Side-chain replacements in a nanobody directed at a DUF4440 domain-containing protein

Target, a DUF4440 domain-containing protein from Actinacidiphila (possibly one domain of it): MGMDQVALEAALHDAEQRLQAAVRAGDAQELDRLLDDRVIYTGPDGSTMTKEEDLGAHRSRALAVEVFDQQDLHVTVVDSTGITRVLARLEGTAGGHPFKARLRYTRTWIHADGSWRVLAAHASAVPDLG

Starting nanobody: QVQLQESGGGLVQPGGSLRLSCAASGSPVSKYAMGWYRQPPGKQREWVATINSDGSTYYADSVKGRFAISRDNAKNTVYLQMNDLKPEDTAVYYCNAFNIWRRSWGQGTQVTVSS

The predicted pose of the binder on its target:
């Protein structure tokens, strides 16, 4: 791997950590910077959200994530495309109700204008081991 | 799971009022963050208002002071009272039910604000 590849991978790792921190803080302004305007998020039930819908969930406190505990992370960069695959345990409130969840995220990122932005994301539910 | 059906849209002059209803079935509205979103012509769907299960309400800046969201748990219905309507409020309005596992949308109701 060349130095450009290593630098891009490190920057993507940092971008993923910034995203998780923004989610924990409910920081819609930072989320706005990290999400490409074209982003589509697909949730565990197969439903989708656009960028404005996702930001709406944070702004309205319909989703408030208090714990985002990364348990695994894989980063891949191919040219200007990045993929983060994250296993995480989440806790917080959704719709005012406490929740605990274990989710596997796959996020596709694009590098443009010196930064990484999320272009697509999908979350799958991971059952707890009994 | 929860199915949502909006009603109450229509044509109204600027400065007028409309009340939208979102009837839910299959699950109580009290289990979700209930919201209204709108899709103006040629734009992405944007958030308008939310009522959480604890009764707290939140509004987009563009509608604060003009719109009011409310919920009637006995009727399993959410409402959006829209006052002082402006041409910019023209959109298809969608009801939404949200939690960490599920996101459900209604089919939408058209609101047109025109002279």
């Amino acid at each position: 791997m060349g130095m450009d590849q290593v630098a891009l991978e490190a920057a993507l790792h940092d971008a993923e950590q910034r995203l998780q921190a923004a989610v924990r803080a409910g920081d819609a302004q930072e989320l706005d910077r990290l999400l490409d305007d074209r982003v589509i998020y697909t949730g565990p039930d197969g439903s989708t959200m656009t960028k404005e819908e996702d930001l709406g969930a944070h702004r309205s406190r319909a989703l408030a994530v208090e714990v985002f505990d990364q348990q695994d992370l894989h980063v891949t960069v191919v040219d200007s495309t990045g993929i983060t695959r994250v296993l995480a345990r989440l806790e917080g409130t959704a719709g005012g109700h406490p929740f605990k969840a274990r989710l596997r995220y796959t996020r596709t990122w694009i590098h443009a204008d010196g930064s990484w932005r999320v272009l697509a994301a999908h979350a799958s539910a991971v059952p707890d081991l009994g | 799971q929860v199915q949502l059906q909006e009603s109450g849209g229509g044509l109204v002059q600027p400065g007028g009022s409309l009340r939208l209803s979102c009837a839910a079935s299959g699950s109580p509205v009290s289990k979700y963050a209930m919201g209204w979103y709108r899709q103006p012509p040629g734009k992405q769907r944007e958030w308008v208002a939310t009522i959480n299960s604890d009764g707290s309400t939140y509004y987009a800046d563009s509608v604060k002071g003009r719109f009011a969201i409310s919920r009637d748990n006995a009727k399993n219905t959410v409402y959006l009272q829209m006052n002082d309507l402006k041409p910019e409020d023209t959109a298809v309005y969608y009801c939404n039910a949200f939690n960490i596992w599920r996101r459900s949308w209604g089919q939408g109701t058209q609101v047109t604000v025109s002279s």

The target site comprised helical residues between Glu52 and Ser60, strand residues including Ser47, Met49, Leu63, Ala94, His97 and Phe99, and loop residues Pro44, Asp45, Arg61, Ala62, Gly95 and Gly96. Numbering is sequential along each chain and follows no antibody scheme. All structures and changes in binding were computed, not measured. Each trial replaced binder residues in the best design so far, called the incumbent.

Trial 1 changed alanine 33 to tyrosine in CDR1 and phenylalanine 98 to arginine in CDR3. Ala33 had rested on target Ala62, and Phe98 on target Met49, Ala57, Ala62 and Leu63. The variant was predicted to be a far weaker binder than the incumbent. It could not be placed reliably on the target. Crowding by tyrosine or a charge on this nonpolar patch could have been responsible, but the two were not tested separately.

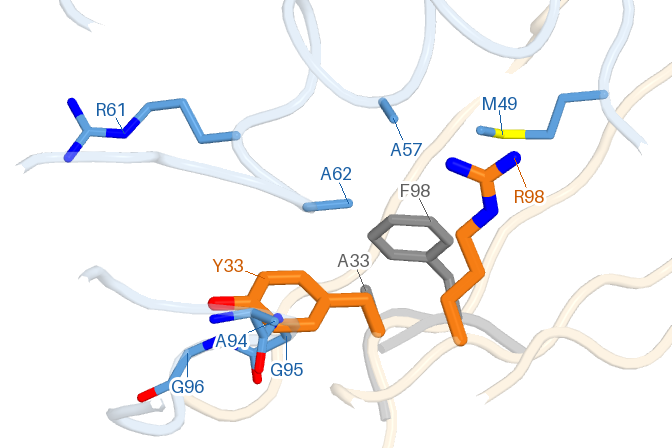
Phe98 to arginine and Ala33 to tyrosine, overlaid on the earlier pose near target Met49, Ala57 and Ala62, with old side chains gray, new ones orange and target residues blue. Dashes in these pictures mark polar contacts in a single prediction; some don't hold up in repeat predictions, and the text doesn't count them.

Trial 2 changed tryptophan 101 to valine, at a CDR3 position that had lain against target Pro44, Ala101, Leu103 and Ala125. The modelled complex was much less tight than the incumbent's. No dependable binding geometry emerged, probably because valine was too small to cover the hydrophobic surface spanned by the indole ring.

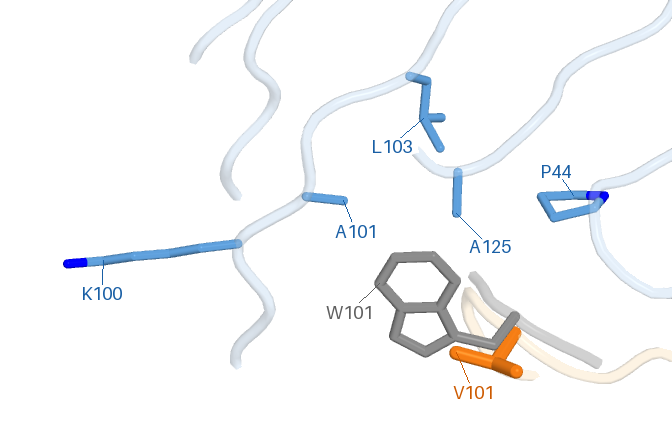
Trp101 to valine, with target Pro44, Ala101, Leu103 and Ala125.

Trial 3 changed lysine 31 to phenylalanine in CDR1, where the lysine had only grazed target His97. The target was expected to be bound about as well as by the incumbent. The ring also just brushed His97, although binder Arg103 gained contact with target Ser47. Side chain 31 seemed too peripheral to matter much.

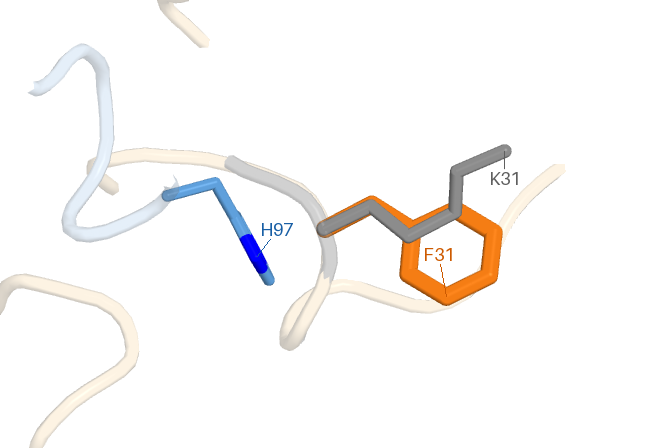
Lys31 to phenylalanine, beside target His97.

Trial 4 changed serine 30 to threonine in CDR1 and tyrosine 58 to leucine in CDR2. The Ser30 backbone had hydrogen-bonded to target His97, and Tyr58 had leaned on target Ser60 and Arg61. Predicted binding was essentially unchanged. Thr30 kept the backbone bond, Leu58 retained only Ser60, and binder Asn52 lost its hydrogen bond to the Ser60 backbone. The aromatic ring appeared dispensable.

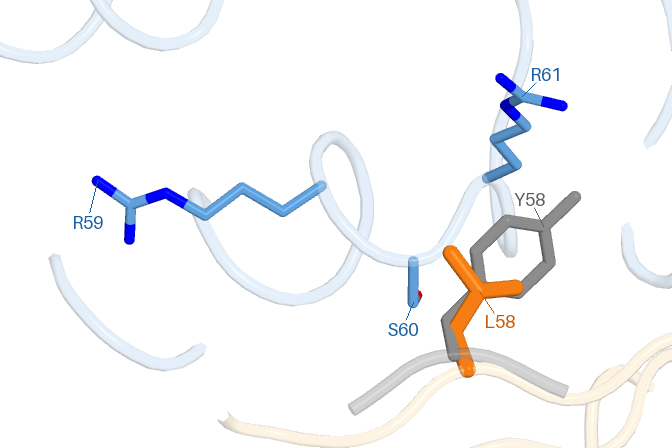
Tyr58 to leucine, with target Arg59, Ser60 and Arg61.

Trial 5 changed arginine 103 to asparagine in CDR3. The arginine had packed against target Met49 and hydrogen-bonded through its backbone to target Asp45. This variant was a stronger predicted binder and became the incumbent. Asn103 only skimmed target Thr48, Met49 and Glu53, while framework Trp47 gained contact with target Arg59. These sparse contacts did not explain the gain.

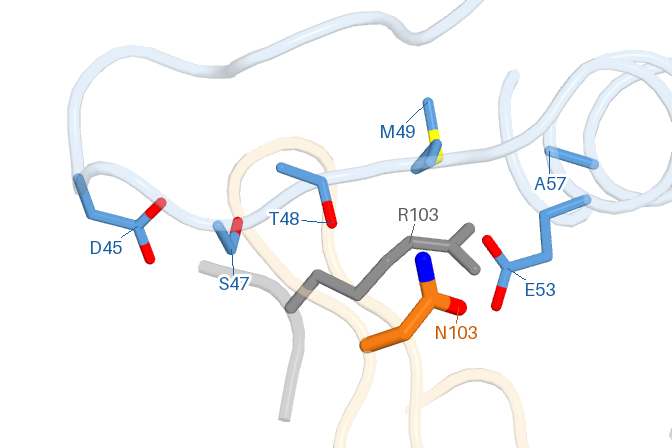
Arg103 to asparagine, with target Asp45, Thr48, Met49 and Glu53.

Trial 6 changed serine 53 to tryptophan in CDR2. The serine had hydrogen-bonded to the backbone of target Gly95 and to His97, against which it also sat. The complex was computed to be far less tight than the incumbent's. The variant found no well-defined orientation. Tryptophan lacks the hydroxyl and was probably too bulky for such a close approach to the target's glycine loop.

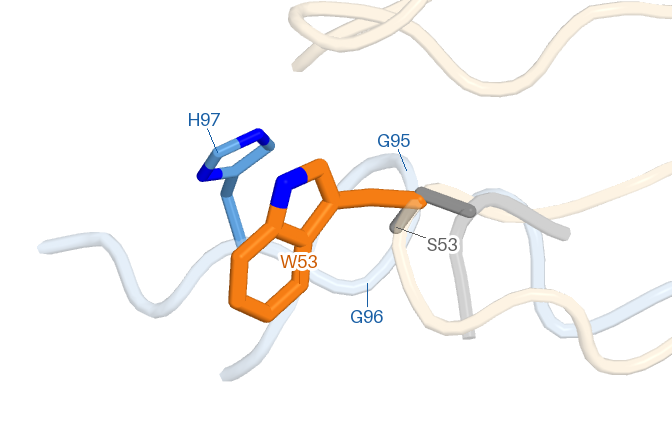
Ser53 to tryptophan, with target Gly95, Gly96 and His97.

Trial 7 changed tyrosine 58 to asparagine, again removing the ring that lay on target Ser60 and Arg61. The target was predicted to be bound better, and the replacement joined Asn103 in the incumbent. Asn58 touched Ser60 and hydrogen-bonded to its backbone, while binder Asn52 gave up its own bond there. A neutral amide may have suited this polar helix end better than a hydrophobic group.

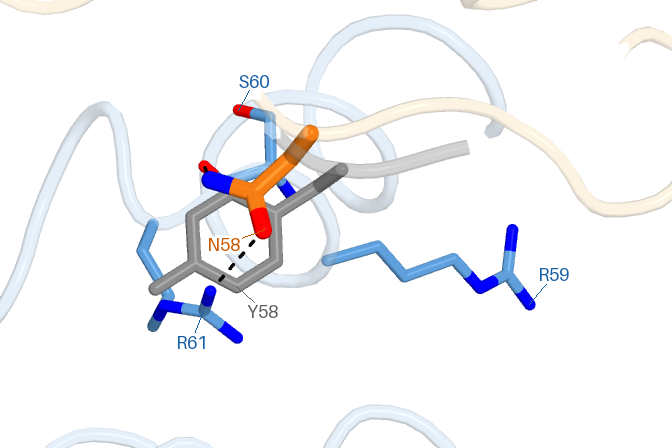
Tyr58 to asparagine, with target Arg59, Ser60 and Arg61.

Trial 8 changed alanine 33 to proline, at the CDR1 position resting on target Ala62. Computed binding deteriorated sharply. Pro33 touched Ala62 and Gly95, but the nanobody shifted. Binder Ser30 and Ser53 lost their hydrogen bonds to target His97, and Ser53 lost its backbone-to-backbone bond with Gly95. The rigid ring probably displaced the neighboring loops from their partners.

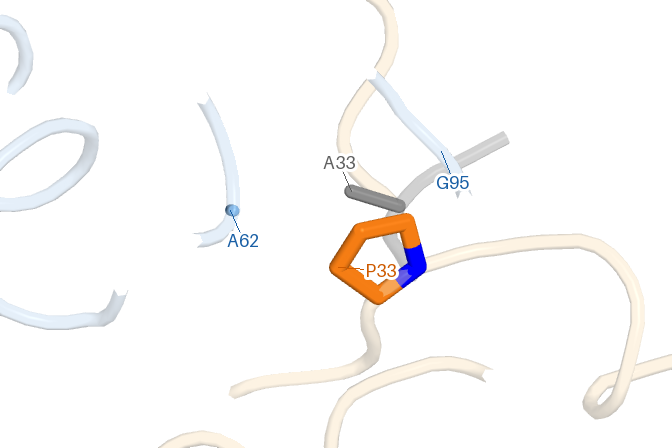
Ala33 to proline, with target Ala62 and Gly95.

Trial 9 changed serine 30 to threonine alone, at the residue whose backbone bonded to target His97. The variant was predicted to be comparable to the incumbent. The bond persisted, as expected of a main-chain interaction, and a new hydrogen bond from framework Gln44 to target Thr50 brought no evident benefit.

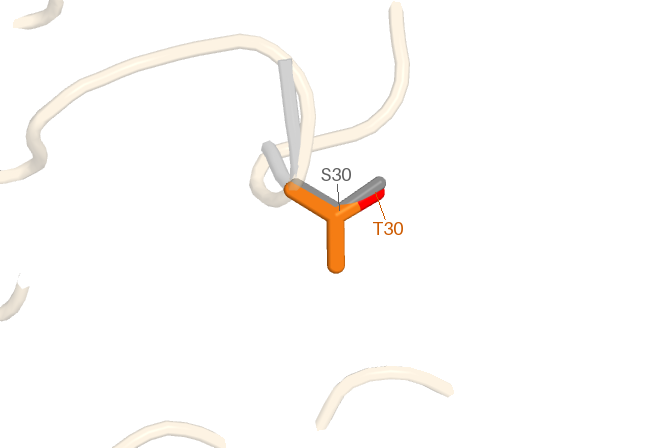
Ser30 to threonine, with no target residue near enough to be drawn.

Trial 10 changed asparagine 58 to aspartate and asparagine 103 to leucine. In the incumbent, Asn58 touched target Ser60 and bonded to its backbone, and the Asn103 backbone bonded to target Asp45. The modelled complex was much less tight. No trustworthy arrangement was obtained. Aspartate cannot donate a side-chain hydrogen bond, and leucine put a nonpolar group near acidic residues, but neither could be singled out as the cause.

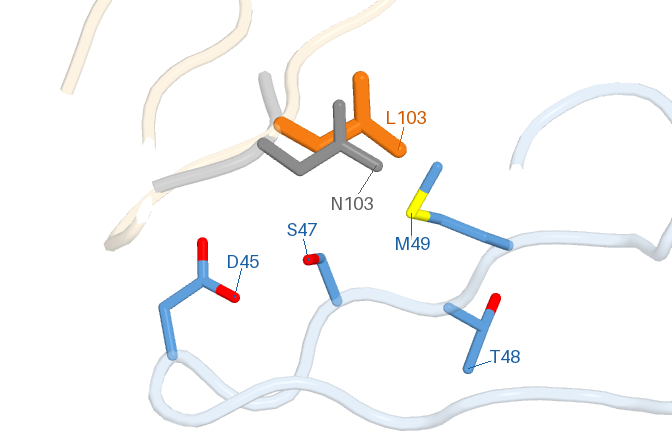
Asn103 to leucine, with target Asp45, Ser47, Thr48 and Met49.

Trial 11 changed tyrosine 32 to tryptophan in CDR1, where the tyrosine had made marginal contact with target Gly95. The target was expected to be bound worse than by the incumbent. Trp32 came no more into play, and binder Ser30 and Ser53 lost their hold on target His97, although framework Tyr37 gained a hydrogen bond to the target's Glu53 backbone. The larger ring may have disturbed the loops facing His97.

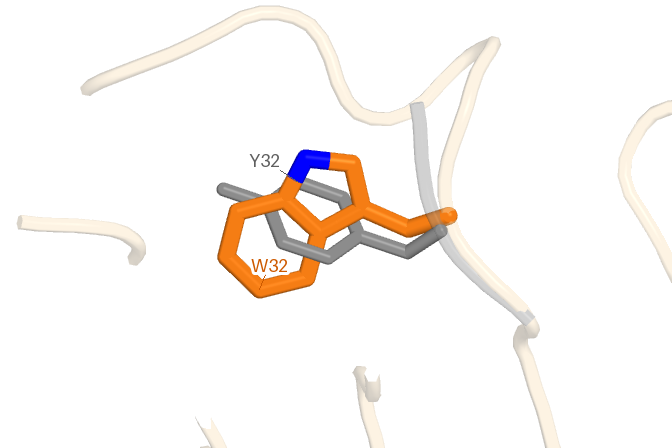
Tyr32 to tryptophan, with no target residue within drawing range.

Trial 12 changed isoleucine 100 to arginine, at a CDR3 position that had packed against target Phe99. Predicted binding stayed about level. Arg100 only brushed target Ala94 and Phe99. The backbone bond to His97 passed from binder Ser30 to Lys31, and framework Arg45 lost its salt bridge to target Glu53 while meeting Glu52. Close hydrophobic packing at position 100 seemed unnecessary.

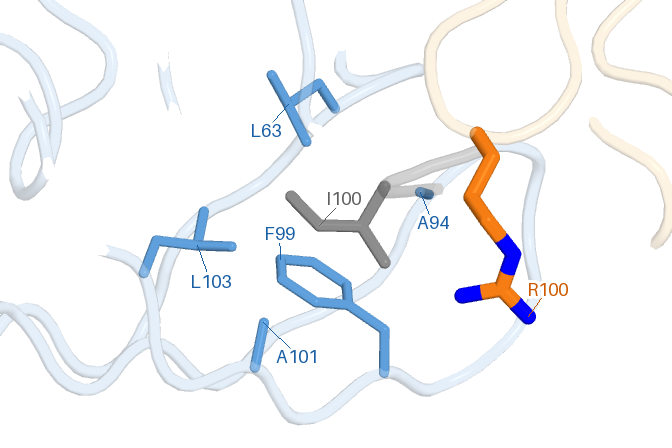
Ile100 to arginine, with target Leu63, Ala94 and Phe99.

Trial 13 changed asparagine 103 to glutamine, lengthening the residue whose backbone bonded to target Asp45. The result was a far weaker predicted binder than the incumbent. Gln103 lay against target Met49 and Glu53, and binder Arg102 gained a salt bridge to Asp45 and Trp105 a hydrogen bond to Glu53. However, the Ser30 bond to target His97 was lost, as were the contacts of binder Tyr37 with Glu53 and Trp101 with Ala125. This exchange did not readily account for so large a drop.

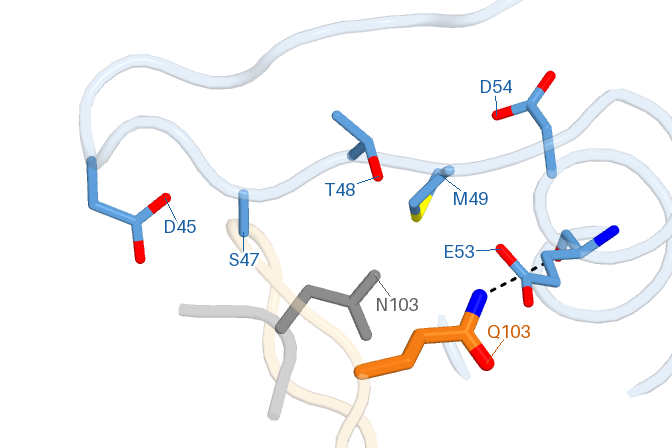
Asn103 to glutamine, with target Asp45, Met49 and Glu53.

Trial 14 changed alanine 33 to glycine, removing the methyl group that met target Ala62. The complex was predicted to be less tight than the incumbent's. Gly33 left Ala62 and scarcely reached Gly95. Together with the proline result, this suggested a snug space best filled by a methyl group on an ordinary backbone.

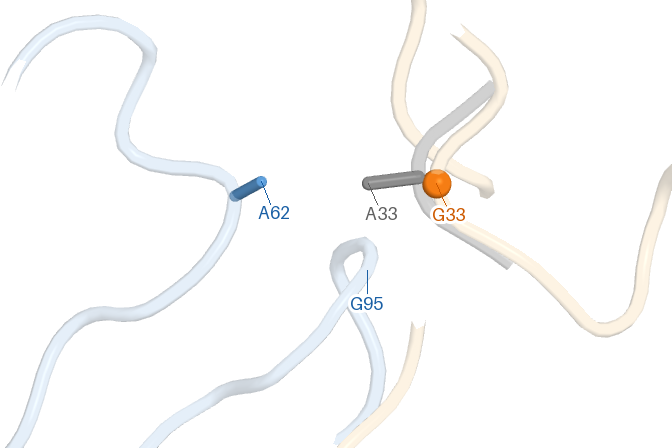
Ala33 to glycine, with target Ala62 and Gly95.

Trial 15 changed asparagine 58 to glutamine, extending the amide that bonded to the backbone of target Ser60. In the prediction, the target was bound about as well as by the incumbent. Gln58 touched Ser60 without the hydrogen bond, so the earlier gain may have owed more to a neutral polar side chain than to that particular bond.

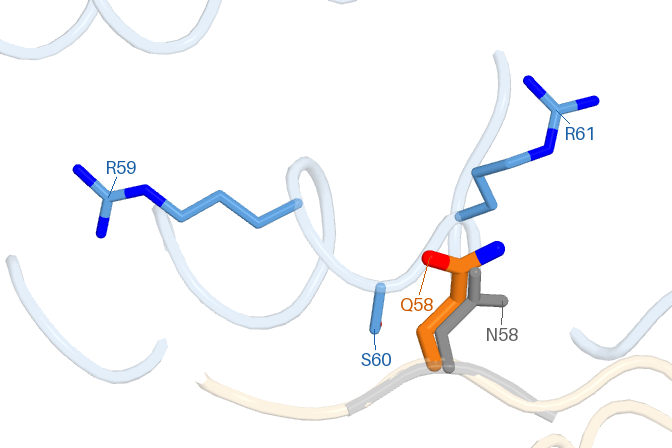
Asn58 to glutamine, with target Arg59, Ser60 and Arg61.

Trial 16 changed asparagine 103 to tyrosine, again at the residue bonded through its backbone to target Asp45. Modelled binding remained much the same. Tyr103 lay on target Met49 and Glu53 and hydrogen-bonded to the backbones of Glu53 and Ala57, and binder Trp101 gained a backbone bond to target Ser47. Losses may have offset these gains, since binder Phe98 left Met49, Arg45 lost its salt bridge and Ser30 its His97 bond. With tyrosine tolerated and glutamine not, size alone could not explain this position.

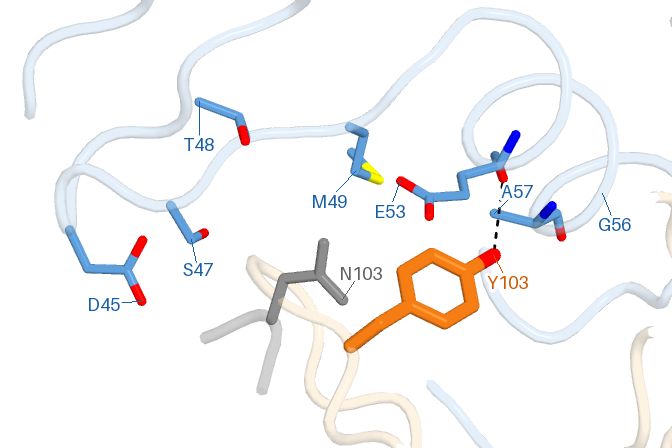
Asn103 to tyrosine, with target Met49, Glu53 and Ala57.

Trial 17 changed asparagine 52 to leucine in CDR2 and isoleucine 100 to leucine in CDR3. Asn52 had loosely bordered target Ser60, Arg61, Ala62, Gly95 and Gly96, and Ile100 had rested on Phe99. The variant was a stronger predicted binder and became the incumbent. Leu52 packed against Ala62, whereas Leu100 only grazed Ala94 and Phe99. Binder Trp101 gained a backbone bond to target Ser47, Lys31 took over the His97 bond from Ser30, and Ser53 lost its own bond to His97. Exchanging an amide that had lost its partner for nonpolar packing plausibly helped, but neither replacement was tested alone.

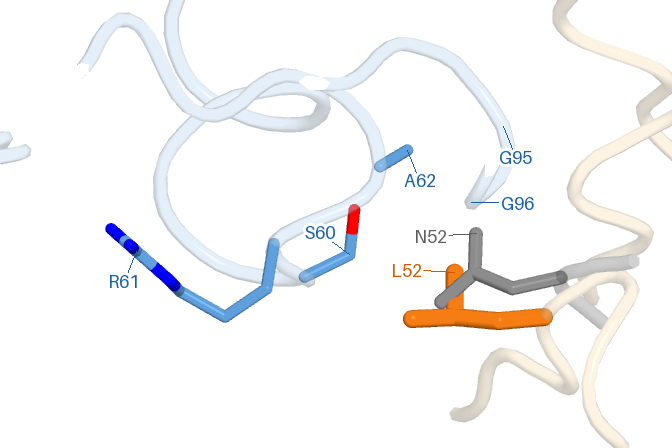
Asn52 to leucine, with target Ser60, Ala62 and Gly95.

The best design overall carried Leu52, Asn58, Leu100 and Asn103. It had a confidently modelled interface and was predicted to bind far better than the starting nanobody.

Final nanobody: QVQLQESGGGLVQPGGSLRLSCAASGSPVSKYAMGWYRQPPGKQREWVATILSDGSTNYADSVKGRFAISRDNAKNTVYLQMNDLKPEDTAVYYCNAFNLWRNSWGQGTQVTVSS

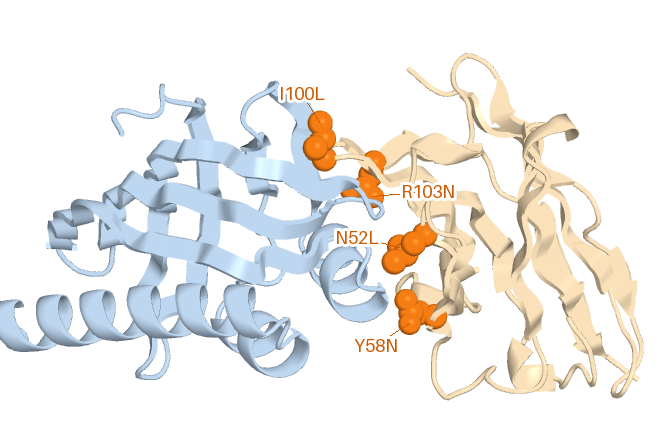
The final complex, with the target pale blue, the binder pale orange and side chains differing from the start as orange spheres.

For this target, the predictions favored nonpolar cover of the patch around Ala62, supplied by binder Ala33, Leu52 and Phe98, although only position 33 was varied alone. They also favored a large aromatic residue at binder position 101, finally over target Pro44 and Phe99, and a small hydrogen-bonding serine at 53 against target Gly95 and His97. A neutral amide suited position 58 beside target Ser60, and asparagine or tyrosine suited 103. Binder Arg45 and Arg102, never varied, formed salt bridges with target Glu52 and Asp45 in the final model, while positions 30, 31 and 100 tolerated the replacements tried.

The predictions disfavored tryptophan at binder position 32 or 53, glycine or proline at 33, valine at 101 and glutamine at 103, as well as the pairs Tyr33 with Arg98 and Asp58 with Leu103.